A binder for this site on the ABM domain-containing protein from Actinomycetes had to meet two kinds of chemistry at once: a helical stretch crowded with acidic and basic side chains, and a neighbouring strand that offered backbone hydrogen bonds and aromatic surface. Polar groups in such a site give up water when they are covered, and the binder has to repay that cost. All structures and outcomes described here were computed, and none rests on a binding measurement.

The target sequence was: MFALVVKFHLIDANKAEAFDRLVAETVQAIRDHEPGTLVYATHAVEGEPLSRVFYEVYRDRAAFDEHERQPHTRRFLDRRGEFIESFRVEFLAPAAAKGLSA

The starting binder, a nanobody numbered sequentially along its chain, was: QVQLQESGGGLVQPGGSLRLSCAASGFTLPVAVESWVRQAPGEGREWVSVINPGSGTTYYVDSVKGRFTIARDNVKNTLYLLMDSLKSDDTAVYYCAKLLAVSYGEFKRYWGQGTQVTVSS

This is the structural model for those sequences.
């Protein structure tokens, strides 16, 4: 498995709302077109209205590369600069899990 | 410390052209996204154009499509905005904005000081 977590800090409330709309469209396209994306979960952060946390799990590196090539992913990556003040990515090594089943 | 500096603004008549430049000083950092942002008096910031430096893919707000072109010179590490067919509604301060890598896995937004573009008859 290939996994990562991203924390986004958004510019302001209006930009956060627009970001969420773009993300909703992107997640729907992921559901429709990415069988190799095992988890793509977006989260608001309690007490941090301008923060979002994404948890992403791919079958392998090739599945991640396929996700990165998708038109909906490229649109998100090209537009994210409009919404984001900063972000940090943590790449994850698999350990123990419930709910992740190949 | 990375600093962004815009140049090329000025006063032009409607229908005129300008080329804005944004130069970065300091160490070269990996770039996630580059953009031009404008702010007219009494208004919020508007993202005019965005470029992904890796793919070269661009985005434009509808009001400038066909008139403005974002471009990048990778050798000079300079971002450009070519503005043609300027209108009074394009009057604003134009900022260069970039998401830059500040450490492994971490990206932050940097802003230039802005350059004034004034379109008046």

In the starting model, the binder's CDR3 ran alongside the target strand, with Gly105, Phe107 and Arg109 making backbone hydrogen bonds to target Val89, Phe87 and Glu85, respectively. CDR2 faced target Asp78 and Arg79, while framework Trp47 rested against target Ile11, Lys15 and Glu82. Each variant was compared with the best design so far, called the reference.

The change L99F, in CDR3, made the nanobody less likely to bind, by the model. Leucine had lain against target Ile84, and the phenyl ring also reached Gly81, Glu85 and Phe87. However, binder Val33, Thr57 and Arg109 lost their packing on target Gly81, Asp78 and Glu85, respectively. The larger ring may have gained its contacts by pushing the rest of the interface out of place.

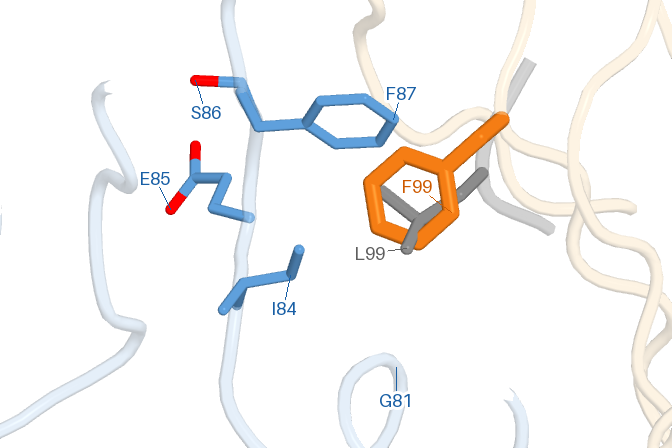
The L99F change beside target Gly81, Ile84, Glu85 and Phe87, with the old side chain in gray, the new one in orange and target residues in blue. Each close-up shows one of several predicted models, with close polar atoms joined by dashes; a bond that most other predictions lack is treated as absent in the text.

K108N, also in CDR3, was inferior by the score. Lysine had packed against target Ser86, whereas the shorter asparagine only grazed Ser86 and Glu85. A new contact between binder Tyr59 and target Glu82 apparently did not make up for the lost reach, and lysine stayed.

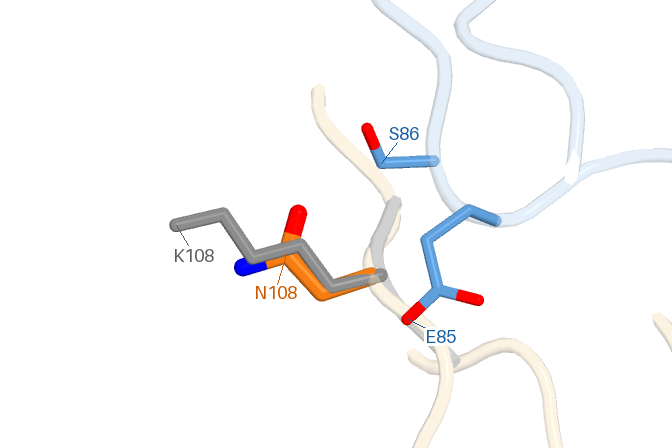
The K108N change beside target Glu85 and Ser86.

In CDR2, T57N gave a variant that the model judged more likely to bind, and it became the reference. Threonine had simply rested on target Asp78, while asparagine kept that contact and added a hydrogen bond. An amide is a good donor to a carboxylate, which probably explained the gain.

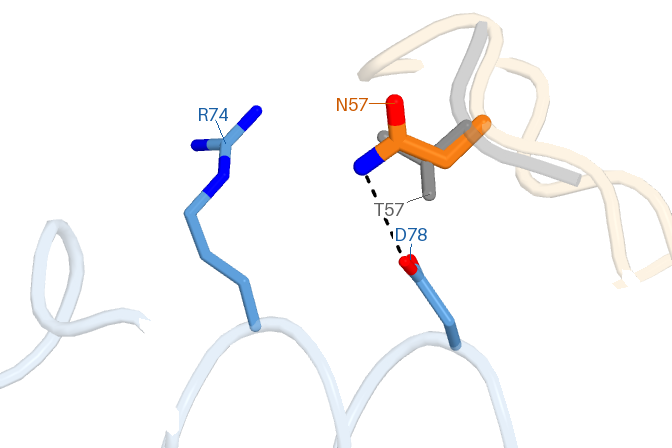
The T57N change with target Arg74 and Asp78.

Y104F and R109G, made together in CDR3, were far inferior by the score. The variant could not be placed reliably on the target. In the reference, Tyr104 had touched target Phe91, and Arg109 had packed on target Ile11 and Glu85 while hydrogen bonding to the backbone of Gly81 and Ile84. Glycine removes that whole side chain and loosens the backbone, making it the likelier cause, although the two changes were not separated.

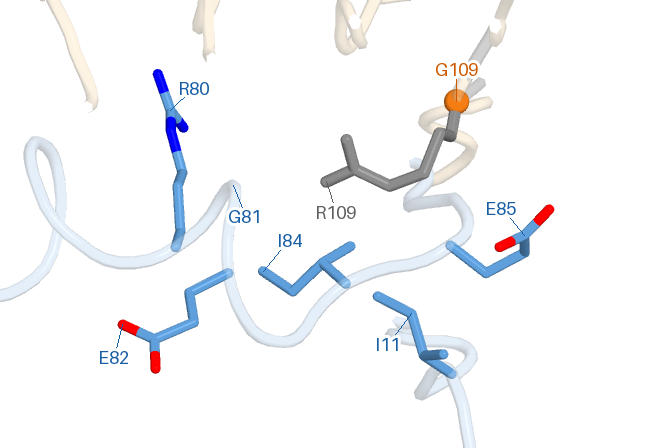
The R109G change, laid onto the earlier design's pose, among target Ile11, Gly81, Ile84 and Glu85.

Pairing Y104R with F107N left the nanobody far less likely to bind, by the model. Again, no trustworthy arrangement of the complex emerged. The changes replaced the aromatic rings that had covered target Phe91 and Phe87 with polar groups. Loss of hydrophobic packing was a plausible reason, but neither change could be blamed individually.

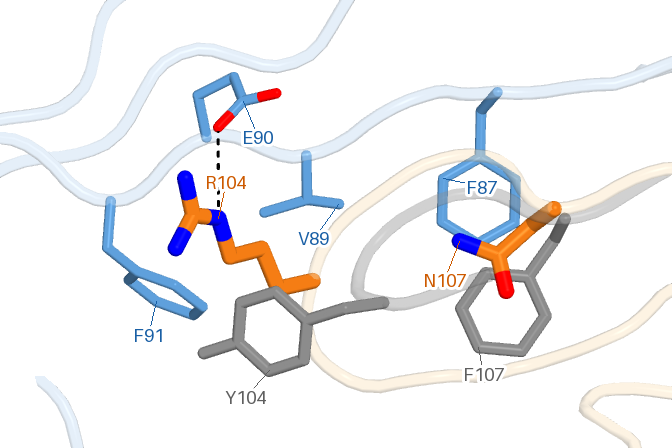
The Y104R and F107N changes with target Phe87, Val89, Glu90 and Phe91.

R109L was superior by the score and was carried forward. Leucine gave up the hydrogen bonds to target Gly81 and Ile84, yet preserved the packing on Ile11 and Glu85 and the backbone pairing with Glu85. Together with the glycine variant, this suggested that the useful part of arginine had been its hydrocarbon stem. Leucine could supply similar surface without the cost of partly burying a charge.

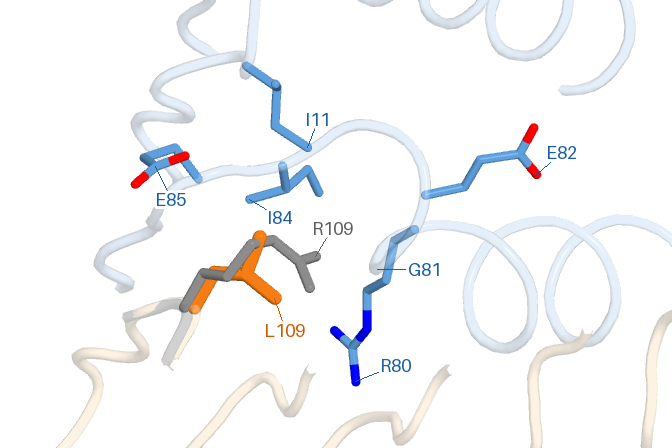
The R109L change among target Ile11, Gly81, Ile84 and Glu85.

Combining A32L in CDR1 with F107A in CDR3 made binding more likely, by the model, and both entered the reference. Ala32 had scarcely reached target Arg80, but leucine packed against both Arg80 and Phe87. Ala107 retained the backbone hydrogen bond and packing with target Phe87, while binder Leu99 lost a contact it had by then made with that ring. The smaller residue at 107 may have made room for leucine, though the gain could be assigned only to the pair.

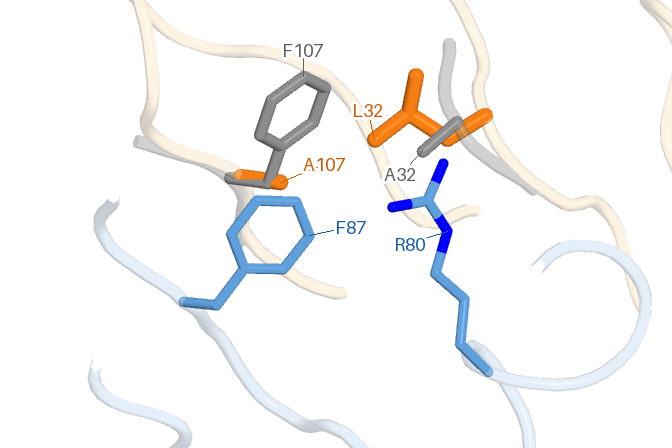
The A32L and F107A changes around target Arg80 and Phe87.

With G105D, the score was essentially unchanged, so glycine was retained. Aspartate kept the backbone bond to target Val89, packed against it and formed a salt bridge with Arg88. It also came close to the negative charge of target Glu90, and binder Glu106 stopped packing on Arg88. These gains and costs appeared to cancel.

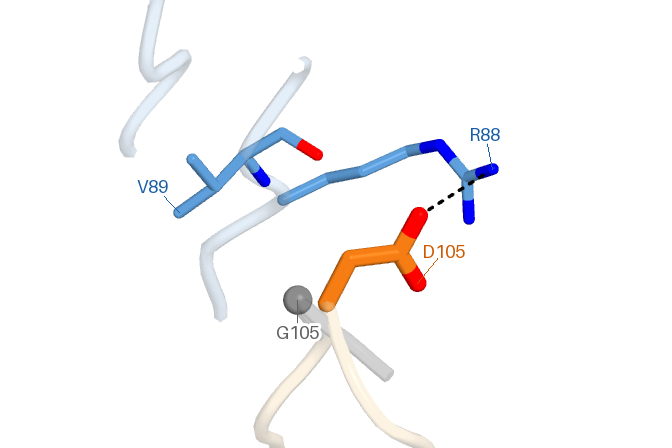
The G105D change beside target Arg88 and Val89.

V33A, in CDR1, proved superior by the score and was adopted. Valine had pressed on target Gly81, whereas alanine hardly met it. Because glycine has no side chain, anything facing it approaches the target's backbone directly. Trimming the branched valine may have let the surrounding interface settle more comfortably.

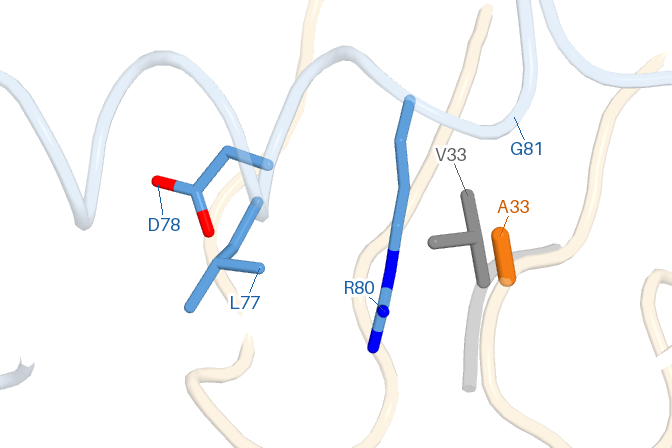
The V33A change facing target Leu77, Asp78, Arg80 and Gly81.

At the same position, A33Y was less likely to bind, by the model. Where alanine had made little contact, tyrosine packed on target Arg79 and Gly81 and hydrogen bonded to the backbone of Glu82. These added contacts did not explain the decline, but alanine's advantage over both valine and tyrosine pointed to limited space.

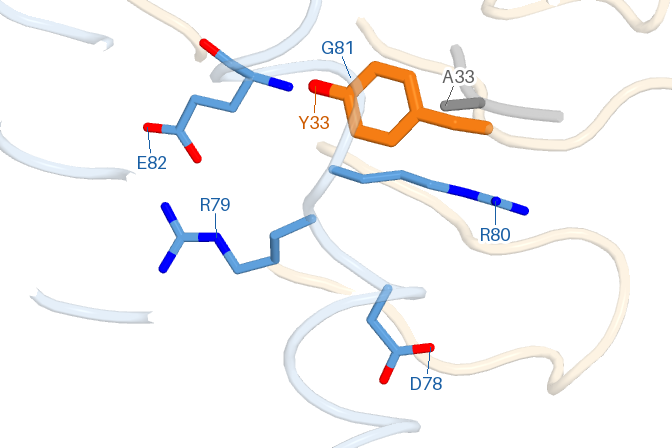
The A33Y change with target Arg79, Gly81 and Glu82.

The Y104Q variant was about as likely to bind as the reference, by the model, and was not kept. Glutamine lost the contact with target Phe91 and only brushed Arg88. The aromatic contact therefore seemed to contribute little, which strengthened, without proving, the suspicion that positions 109 and 107 had driven the earlier paired losses.

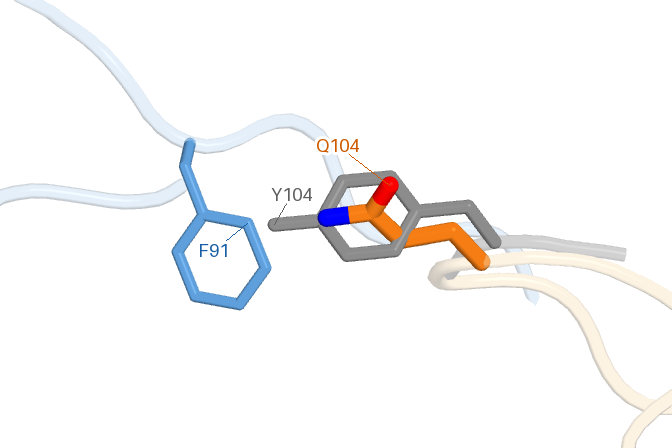
The Y104Q change beside target Phe91.

S55Y, in CDR2, was far inferior by the score. Serine had hydrogen bonded to target Asp78, and tyrosine lay against Arg74 instead. Although both residues carry a hydroxyl, tyrosine holds it much farther from the backbone, probably too far to serve the same carboxylate.

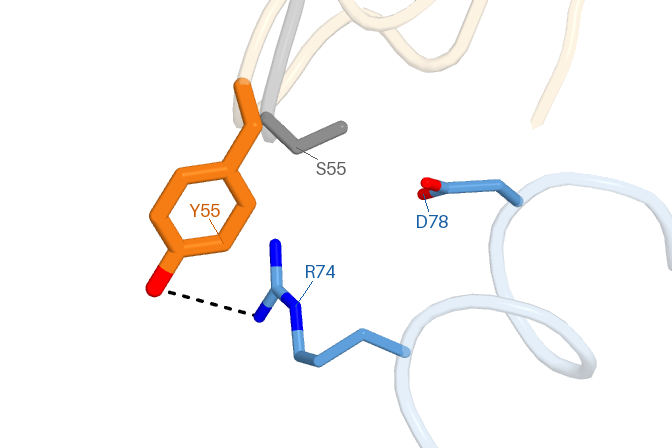
The S55Y change with target Arg74 and Asp78.

A107I lowered the modelled likelihood of binding. Isoleucine kept the backbone bond and packing with target Phe87, and binder Leu99 gained a contact with target Ile84, so the contacts offered no clear cause. A branched side chain may have fitted poorly with binder Leu32 already on the same ring.

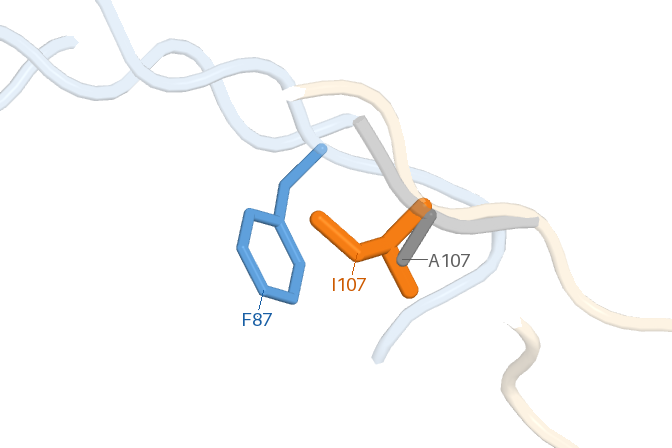
The A107I change against target Phe87.

After the CDR2 change N52K, the nanobody was far less likely to bind, by the model. Lysine still touched target Asp78 but lacked asparagine's hydrogen bond, and binder Ser55 lost its bond to Asp78 as well. No salt bridge formed in exchange. Well-placed short donors seemed to matter more here than an opposite charge.

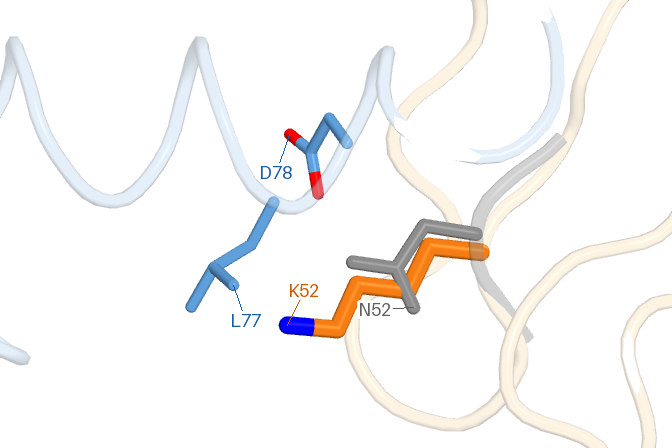
The N52K change beside target Leu77 and Asp78.

S35G, in CDR1, gave a variant far inferior by the score. Serine had only skimmed target Gly81, yet with glycine the model found no dependable binding position. So faint a contact could not account for the loss; serine may instead have supported the nanobody's own structure.

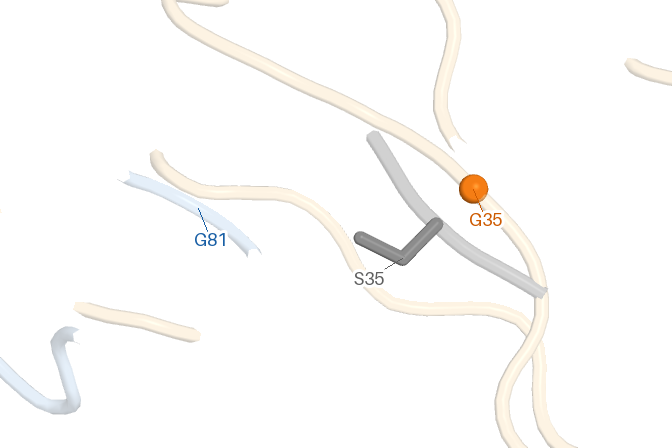
The S35G change near target Gly81.

S35L made binding far less likely, by the model. Leucine packed on target Gly81, binder Tyr59 gained a hydrogen bond to target Asp78, and the backbone of binder Tyr104 gained one to target Arg88. However, binder Trp47 lost its packing on target Ile11 and Lys15, suggesting that the added bulk had disturbed its seating. Serine was thus preferred to both a smaller and a larger residue.

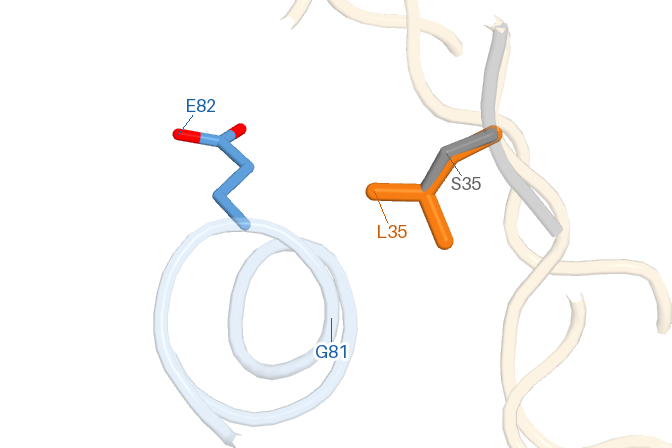
The S35L change near target Gly81 and Glu82.

The best design overall carried A32L, V33A, T57N, F107A and R109L. By the model, it was far more likely to bind than the start, and its interface was predicted with confidence.

Its sequence was: QVQLQESGGGLVQPGGSLRLSCAASGFTLPVLAESWVRQAPGEGREWVSVINPGSGNTYYVDSVKGRFTIARDNVKNTLYLLMDSLKSDDTAVYYCAKLLAVSYGEAKLYWGQGTQVTVSS

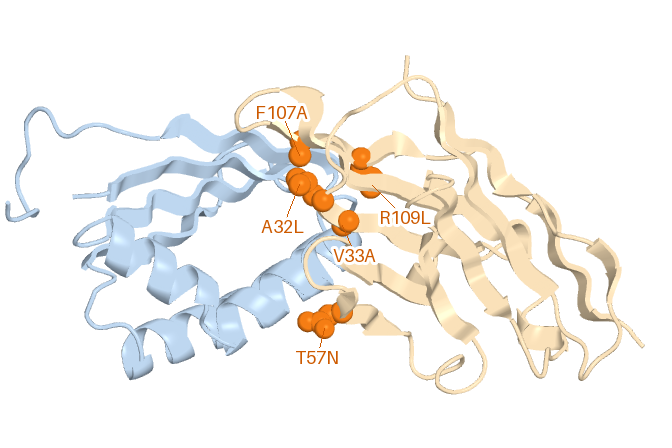
The whole final complex, with the target in pale blue, the binder in pale orange and side chains that differ from the start as orange spheres.

The predictions favored a binder that surrounded target Asp78 with short, neutral hydrogen-bond donors, here Asn52, Ser55 and Asn57, and paired its CDR3 backbone with the target strand at positions 105, 107 and 109. They favored leucine at 109 against target Ile11 and Glu85, and Leu32 together with a small Ala107 at target Phe87. Binder Trp47 covered target Ile11, Lys15 and Glu82, while binder Arg45 and Glu106 formed salt bridges with target Asp12 and Arg88, although these binder positions were never varied. Facing target Gly81, alanine at 33 and serine at 35 did best; lysine was preferred to asparagine at 108, and position 104 tolerated glutamine. The predictions argued against added bulk at 33, 35, 99 or 107, long side chains at 52 or 55, and glycine at 35 and probably 109. Across this site, they favored a comfortable fit over simply adding contacts.